# Mutating a minibinder against a glucose transporter subunit

The target was the EIIB subunit of a glucose phosphotransferase system transporter from Bacilli, or possibly one domain of it.

Target sequence: MAQKDYSQLAKAIVAGVGGKENIDSLIHCITRLRFYLKDESKAQTETIKALDGVINVQKASGQYQVVIGNQVTAVYDAVIAEIGADFADEDETAQVVAKTKRKQNLTPWGT

Starting 63-residue minibinder: SEYRIRRLFARIERMIRQGADEDETNYYLDRLQAMVKASGSQRFMDMFIELDLMWTRAVAARQ

This is the structural model for those sequences.
């Protein structure tokens, strides 16, 4: 399996989106990394498209989306290892807990 | 239910083939993804992967 080779791809993607400093947060869906970037103009879209393991890049839904396909979870884990767990939660589970406690009717689903 | 999910798959596939508006197509794809994840069905997950890759190719061809 080529799973452990994703560290180089992850580093290239992080650099391509403008570095860790340009990332607000990262989630992944079934096939795509979905970055929320501070400044999309810093992203090197053609460089990212050329990376081995990247199918395409789309800008949609207010997100910078890197299409990976079946290996998206492994690539996501590698990106989170590169930039740090604070970016990782597909949302705000840690931030919500820190600010308001999780007493509300929070859904158990990852939306 | 399974019927609603299958109907949305068919609608989105038709939208992709007909060249429907990209923002509209993305909206329905995001809705479908949420329904597929909530279903817990690996079969629907696999189907979504194929549909999303078809969409990815369609968008790339427009670029």
């Amino acid at each position: 399996m080529a799973q452990k080779d994703y560290s180089q791809l992850a580093k290239a993607i992080v650099a391509g989106v403008g570095g860790k400093e340009n990332i607000d947060s990262l989630i992944h869906c079934i096939t795509r990394l979905r970055f929320y970037l501070k400044d999309e103009s810093k992203a090197q879209t053609e460089t990212i498209k050329a990376l081995d393991g990247v199918i395409n890049v789309q800008k949609a839904s207010g997100q910078y989306q890197v299409v990976i396909g079946n290996q998206v979870t492994a690539v996501y884990d590698a990106v989170i290892a590169e930039i740090g767990a604070d970016f990782a939660d597909e949302d705000e589970t840690a931030q919500v807990v820190a600010k308001t406690k999780r007493k509300q009717n929070l859904t158990p689903w990852g939306t | 239910s399974e019927y609603r999910i299958r109907r949305l798959f068919a609608r989105i596939e038709r939208m992709i083939r007909q060249g429907a508006d990209e923002d509209e197509t993305n909206y329905y794809l995001d809705r479908l993804q949420a329904m597929v994840k909530a279903s817990g069905s690996q079969r629907f997950m696999d189907m979504f992967i194929e549909l999303d890759l078809m969409w990815t190719r369609a968008v790339a061809a427009r670029q």

The target site included a loop carrying Cys29, Ile30 and Thr31, and strands bearing Arg32, Arg34, Gln58 and Val67. The binder met it with helices 2 and 3. All structures and effects on binding were computed, not measured.

## 1. Lys37Leu + Ala38Phe + Asp52Asn + Thr56Ile

The starting design was the first baseline. Its Lys37 lay against target Ile30, while Ala38 had no steady partner. Asp52 hydrogen-bonded to target Thr31 and formed a salt bridge with Arg32; Thr56 hydrogen-bonded to that arginine and touched target Ile55 and Val67.

The predicted effect on binding was strongly unfavorable. The variant could not be placed reliably. Altering both of these partners of target Arg32 may have hurt, but no mutation was isolated.

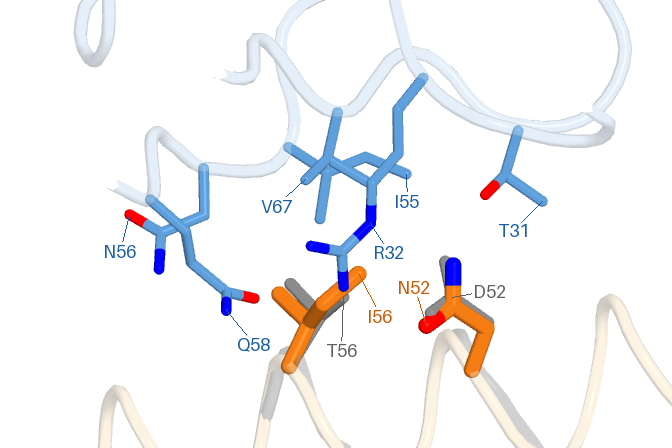
Thr56Ile and Asp52Asn overlaid on the baseline pose, with old side chains gray, new ones orange and target residues, including Thr31 and Arg32, blue. Each close-up shows one of several predicted models, with close polar atoms joined by dashes; only those that persist from model to model count as bonds in the text.

## 2. Phe48Lys + Ala60Tyr

On binder helix 3, Phe48 rested on target Ile30, and Ala60 grazed target Asn56.

With these mutations, predicted affinity fell sharply. No dependable pose emerged. Lysine may have been a poor neighbor for a nonpolar isoleucine, though the bulky tyrosine could also have contributed.

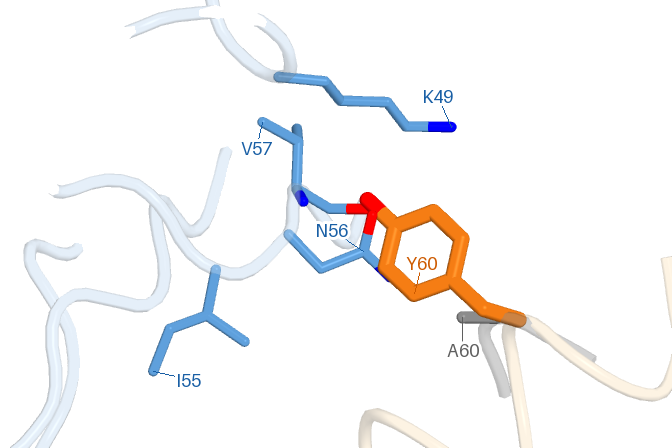
Ala60Tyr overlaid on the baseline pose, near target Ile55, Asn56 and Val57.

## 3. Gln33Asn + Phe48Tyr + Asp52Glu + Gln63Glu

Binder Gln33, on helix 2, packed against target Cys29 and Ile30 and hydrogen-bonded to the latter's backbone. Phe48 touched target Ile30, Asp52 engaged target Thr31 and Arg32, and the terminal Gln63 hydrogen-bonded to target Lys49.

The variant was predicted to lose affinity relative to the baseline. Its placement was uncertain, so contacts could not explain the cost of these conservative changes.

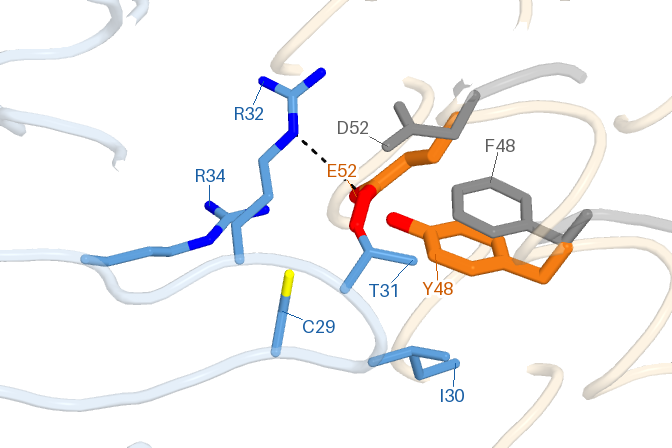
Asp52Glu and Phe48Tyr with target Ile30, Thr31 and Arg32.

## 4. Glu22Asp + Gln33Glu

On binder helix 2, Glu22 made no lasting contact, while Gln33 held the target's Cys29 and Ile30.

The computed verdict was favorable, and this variant became the baseline. Glu33 kept the packing and backbone hydrogen bond, and Asp22 brushed target Ala60. The pose shifted: binder Asp23 gained a hydrogen bond to the backbone of target Ser61, and binder Asn26 gained bonds to target Ser61 and Gln65, while binder Asp30 lost its bond to Ser61. Better seating of helix 2 may explain the gain.

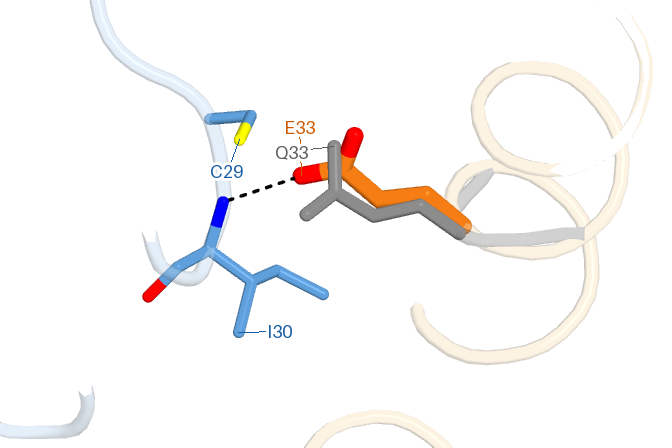
Gln33Glu beside target Cys29 and Ile30, with the old binder overlaid on the new pose.

## 5. Asp52Arg

Binder Asp52 touched and hydrogen-bonded to target Thr31 and paired with the charge of target Arg32.

With arginine there, modelled affinity dropped steeply. No trustworthy pose was found. A long, positive side chain probably crowded the threonine or repelled the target's arginine.

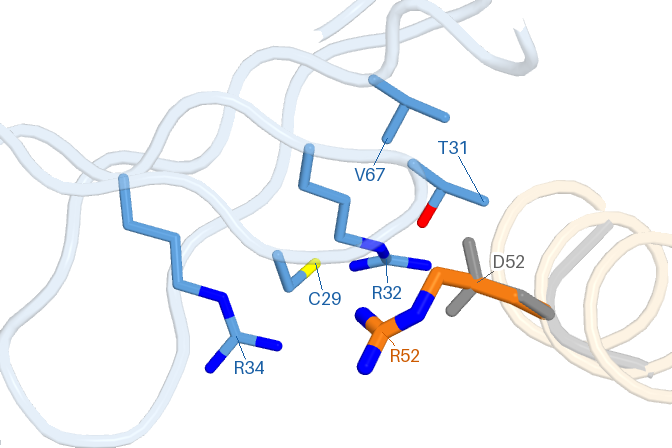
Asp52Arg overlaid on the baseline pose, near target Thr31, Arg32 and Arg34.

## 6. Met45Tyr + Phe48Val

Binder Met45 and Phe48, a turn apart on helix 3, both leaned on target Ile30.

After these mutations, the binder showed a predicted loss in affinity. Both new residues still reached Ile30, but binder Lys37 no longer did. Rigid tyrosine and short valine may have fitted around the isoleucine less snugly, and valine also tends to weaken helices.

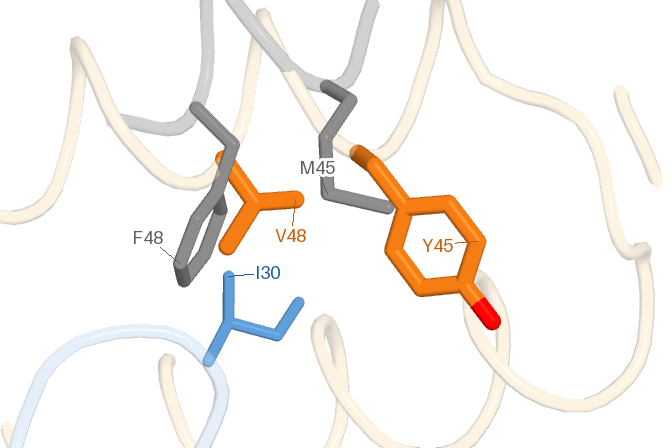
Met45Tyr and Phe48Val with target Ile30.

## 7. Glu24Tyr + Glu33Ser

Binder Glu24 had no regular partner on the target; Glu33 packed against target Cys29 and Ile30 and bonded to the Ile30 backbone.

The prediction for this pair was strongly unfavorable. Tyr24 remained unengaged, and Ser33 kept only the packing against Ile30. Binder Val36 and Phe48 newly touched target Ile30 and Thr31, respectively, without compensating. Serine was probably too short to hold the loop as glutamate had.

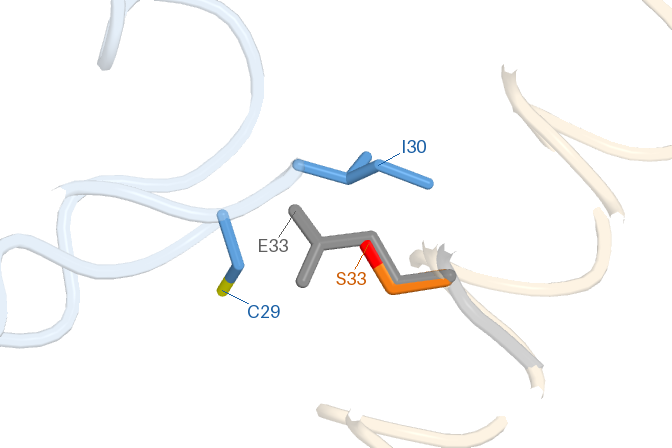
Glu33Ser beside target Cys29 and Ile30, with the old binder overlaid on the new pose.

## 8. Phe48Leu + Trp55Tyr

On binder helix 3, Phe48 covered target Ile30, and Trp55 lay across target Arg32 and Gln58.

Predicted affinity climbed, and the variant became the baseline. Both new residues preserved the packing, and Tyr55 added a hydrogen bond to Gln58. That bond may have helped outweigh losses elsewhere: binder Asn26 let go of target Ala60 and Ser61, and binder Lys37 left target Ile30. The two mutations' contributions were not separated.

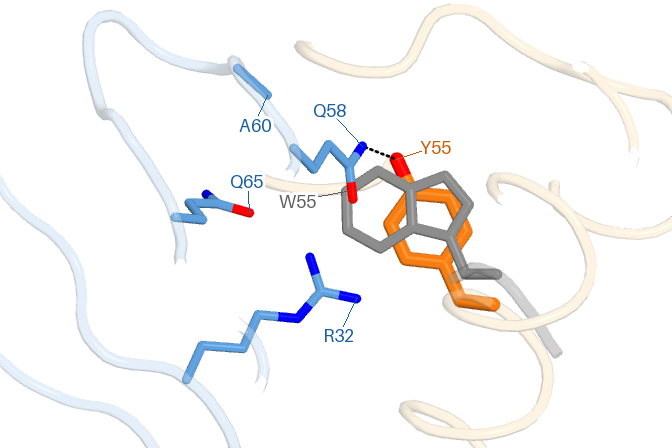
Trp55Tyr with target Arg32, Gln58 and Gln65.

## 9. Met45Arg + Thr56Lys

Binder Met45 now only skimmed target Ile30, while Thr56 hydrogen-bonded to target Arg32 and sat against Val67.

The mutated binder showed a large computed loss in affinity. Its position could not be established. Either new positive charge might have been responsible, one placed by the target's nonpolar Ile30 and the other by its Arg32.

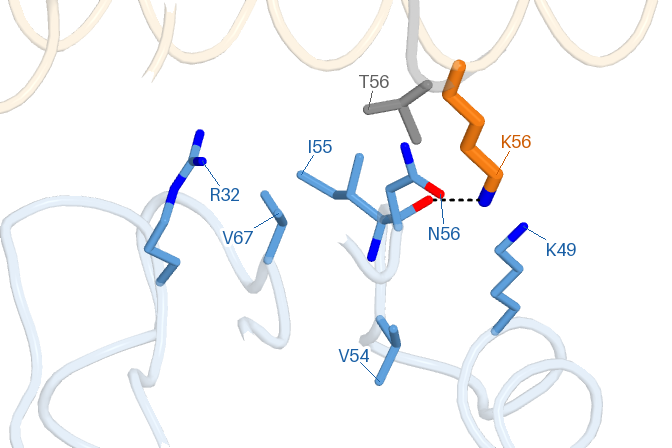
Thr56Lys with target Arg32, Ile55 and Val67.

## 10. Asp30Glu + Tyr55Leu

Binder Asp30, on helix 2, formed a salt bridge with target Arg34. Tyr55 spanned target Arg32 and Gln58, hydrogen-bonding to the latter.

The modelled effect on binding was strongly unfavorable. Glu30 kept the salt bridge and packed against Arg34, but Leu55 scarcely reached its partners and could not make the hydrogen bond. Binder Asn26 picked up target Arg34, Ala60 and Ser61. Losing the tyrosine seemed the likelier cause, although the longer acid could not be cleared.

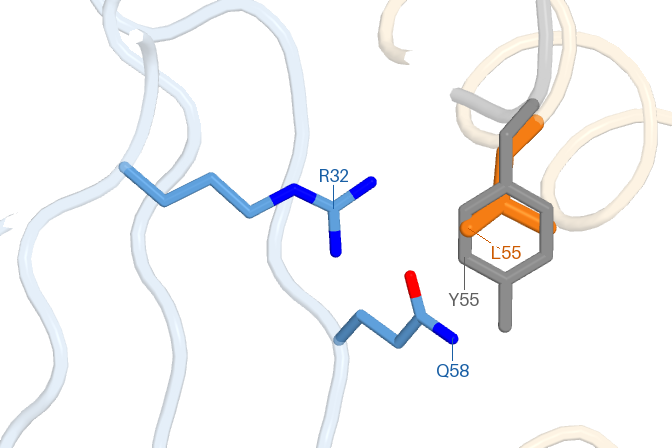
Tyr55Leu with target Arg32 and Gln58.

## 11. Asn26Gln

Binder Asn26, on helix 2, hydrogen-bonded to target Gln65.

With glutamine, predicted affinity rose, and the mutation joined the baseline. Gln26 kept the bond, while binder Asp23 gained a further hydrogen bond to target Ser61. The extra methylene may have let the amide reach its partner while the helix settled more comfortably by that serine.

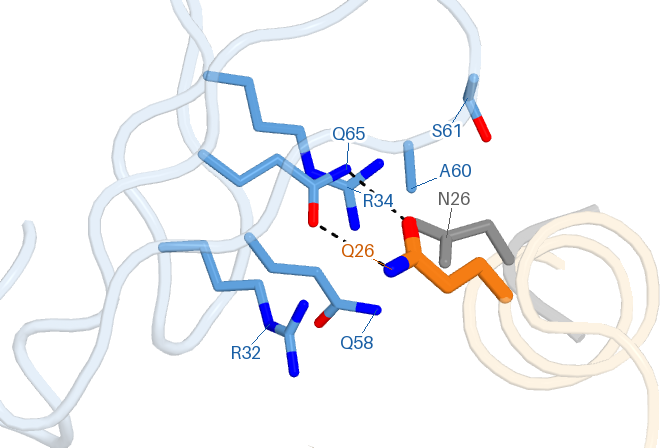
Asn26Gln with target Ala60, Ser61 and Gln65.

## 12. Glu33Leu

In this baseline, binder Glu33 rested against target Cys29 and Ile30, without a steady backbone hydrogen bond.

After the mutation, expected affinity was far below the baseline. Leu33 touched Ile30 but lost Cys29. Despite the nonpolar neighbor, this spot appeared to prefer a slender side chain with a polar tip.

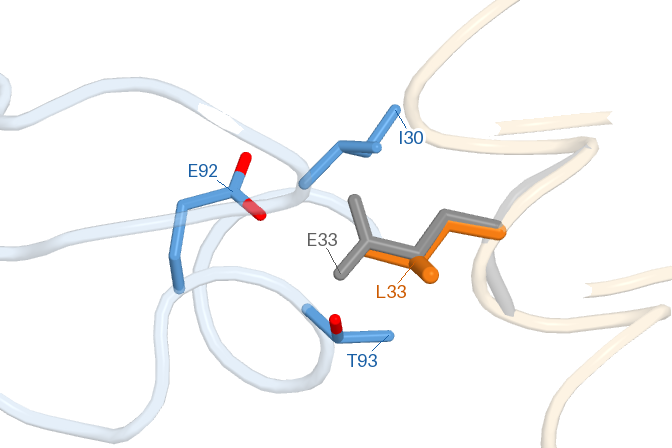
Glu33Leu near target Ile30, Glu92 and Thr93, with the old binder overlaid on the new pose.

## 13. Arg17Glu + Ala34Val + Glu50Lys + Asp52Ser

Binder Arg17, Ala34 and Glu50, on helices 1, 2 and 3 respectively, had no persistent target contacts. Asp52 still engaged target Thr31 and Arg32.

The computed call was favorable, and all four mutations entered the baseline. In a shifted pose, Ser52 gave up the salt bridge but retained both packing and hydrogen bonding with Thr31. Binder Leu53 now met Thr31 too, and Val34 grazed target Thr93; Glu17 and Lys50 stayed unengaged. The smaller serine may have allowed a closer fit, though credit could not be assigned. In this combination, the salt bridge was dispensable.

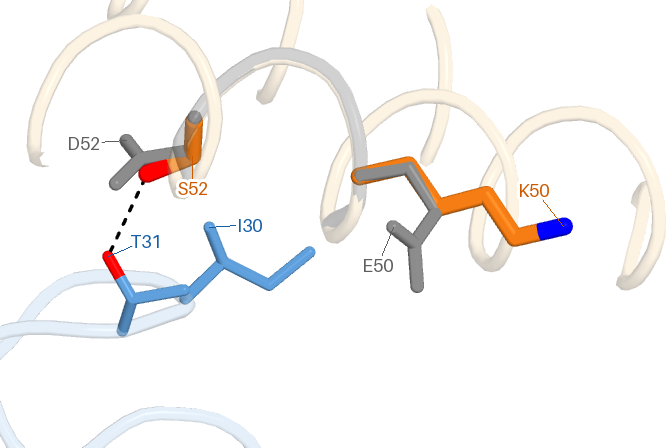
Asp52Ser and Glu50Lys with target Ile30 and Thr31, the old binder overlaid on the new pose.

## 14. Glu33Gln

Binder Glu33 packed against target Cys29 and Ile30 and was again hydrogen-bonded to the Ile30 backbone.

With glutamine restored, predicted affinity slipped. Gln33 kept those contacts and added target Thr93, but binder Leu48 came away from Ile30. Since the two side chains are similar in shape, the result suggested that the carboxylate itself suited this loop.

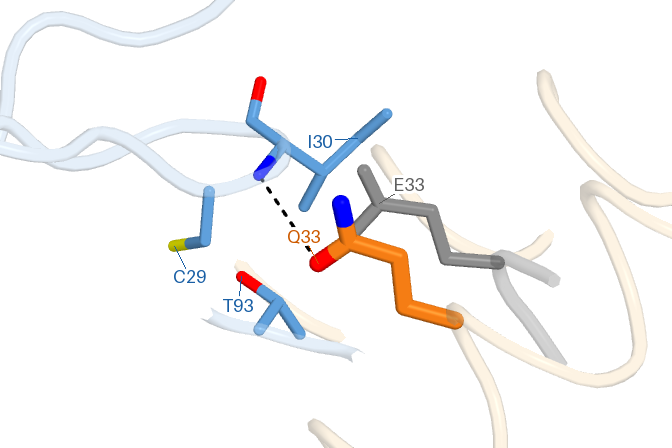
Glu33Gln with target Cys29, Ile30 and Thr93.

## 15. Asp22Leu + Leu53Gln

Binder Asp22 made glancing contact with target Gln58, and Leu53 sat against target Thr31.

The predicted effect of the pair was strongly unfavorable. No reliable arrangement was obtained. Glutamine may have spoiled the packing at Thr31, or removing an acid near the start of helix 2 may have unsettled it.

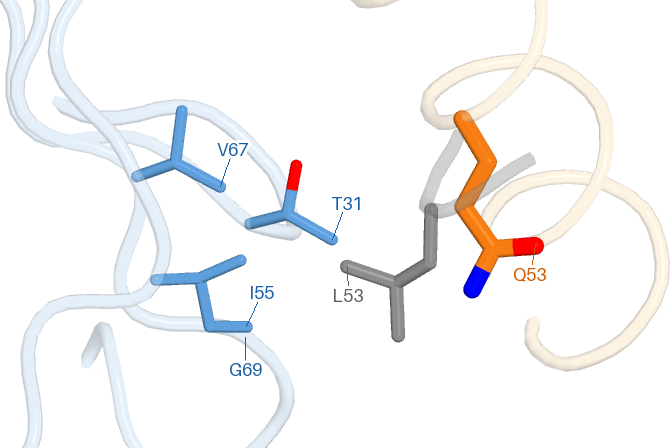
Leu53Gln with target Thr31, Ile55 and Val67.

## 16. Glu33Tyr

Binder Glu33 held the target loop through Cys29, Ile30 and the backbone hydrogen bond.

With tyrosine in its place, modelled affinity declined. Tyr33 retained only the packing against Ile30. The rigid ring probably could not put its hydroxyl where the carboxylate had been.

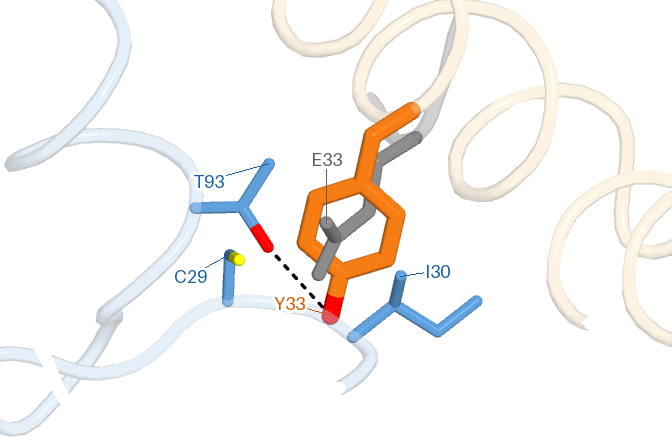
Glu33Tyr with target Cys29, Ile30 and Thr93.

## 17. Arg11Leu + Tyr55Trp

Binder Arg11, on helix 1, brushed target Trp109. Tyr55 lay over target Arg32 and Gln58 and hydrogen-bonded to the glutamine.

The variant showed a predicted loss relative to the baseline. Leu11 packed against Trp109, and Trp55 kept the ring contacts but not the hydrogen bond. Binder Asp23 also lost a bond to target Ser61. The lost polar contacts apparently mattered more than the added packing, consistent with variant 8.

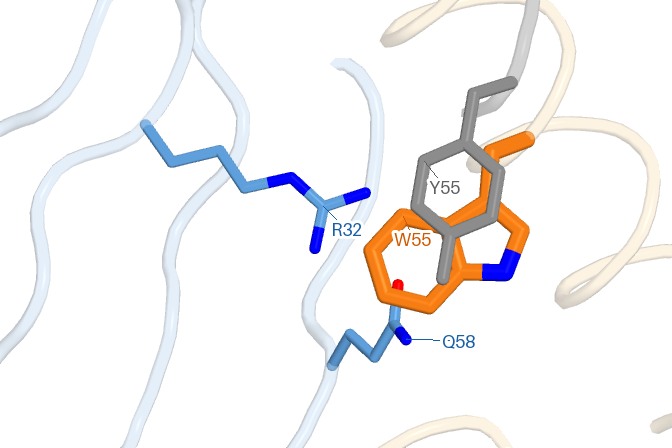
Tyr55Trp with target Arg32 and Gln58.

## 18. Tyr27Gln + Lys37Leu

On binder helix 2, Tyr27 lightly touched target Val97 and Gln104, and Lys37 no longer had a steady partner.

The computed effect on binding was neutral, and the baseline was retained. Neither new residue engaged the target, suggesting that both positions were peripheral in this pose.

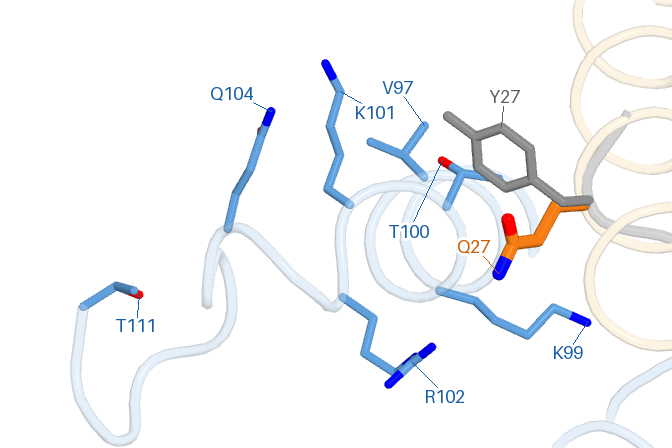
Tyr27Gln with target Val97, Thr100 and Gln104.

## 19. Asp23Ile + Gln26His

Binder Asp23 hydrogen-bonded to both the backbone and side chain of target Ser61, and Gln26 bonded to target Gln65.

With these mutations, predicted affinity fell sharply. Ile23 lost the serine bonds and rested on target Gln104, while His26 bonded to target Arg32 and Gln65. Binder Tyr27 gained packing against target Val97, Lys101 and Leu106. These additions probably could not replace the anchor at Ser61, although histidine may have carried its own cost.

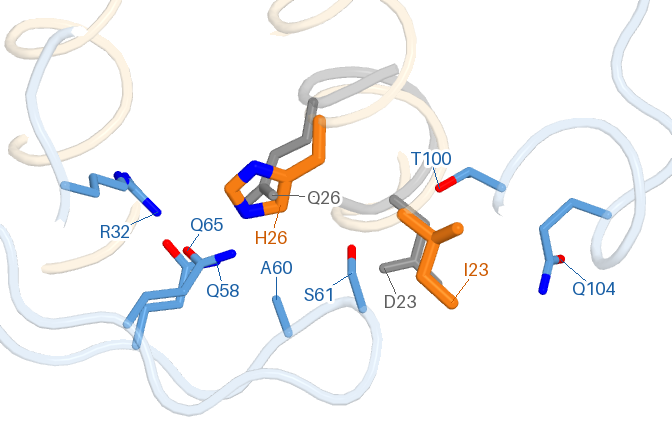
Gln26His and Asp23Ile with target Arg32, Ser61, Gln65 and Gln104.

## The final design and what the target favors

The best design was variant 13, predicted to bind far better than the start, with a confidently modelled interface. It carried Arg17Glu + Glu22Asp + Asn26Gln + Gln33Glu + Ala34Val + Phe48Leu + Glu50Lys + Asp52Ser + Trp55Tyr.

Final sequence: SEYRIRRLFARIERMIEQGADDDETQYYLDRLEVMVKASGSQRFMDMLIKLSLMYTRAVAARQ

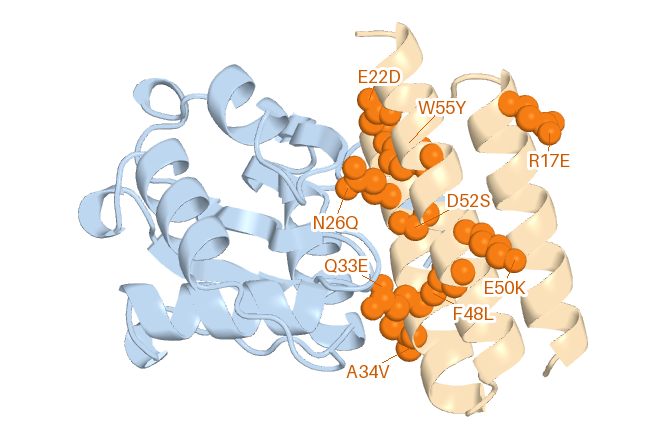
The final complex, with the target pale blue, the binder pale orange and side chains that differ from the start as orange spheres.

On binder helix 2, the predictions favored polar side chains of suitable reach: Asp23 for target Ser61, Gln26 for target Gln65, Asp30 for target Arg34, and Glu33 for target Cys29 and Ile30. Single mutations gave the firmest evidence, preferring glutamine to asparagine at position 26, and glutamate to glutamine, tyrosine or leucine at 33.

On helix 3, they favored nonpolar Met45, Leu48 and Ile49 around target Ile30, and a small hydrogen-bonding residue at 52 with Leu53 against target Thr31. Tyr55 offered both a ring for target Arg32 and a hydrogen bond for target Gln58. Binder Thr56 met target Arg32 and Val67, binder Val59 met target Gln58, and the terminal Gln63 bonded to target Asn56 and the Val57 backbone.

The predictions argued against arginine at binder position 52 and, less certainly because mutations were combined, against positive charges at 45, 48 or 56 and aliphatic replacements for Asp23 or Tyr55. Overall, they favored preserving the hydrogen bonds to target Ser61 and Gln58 over adding packing at the edge of the site.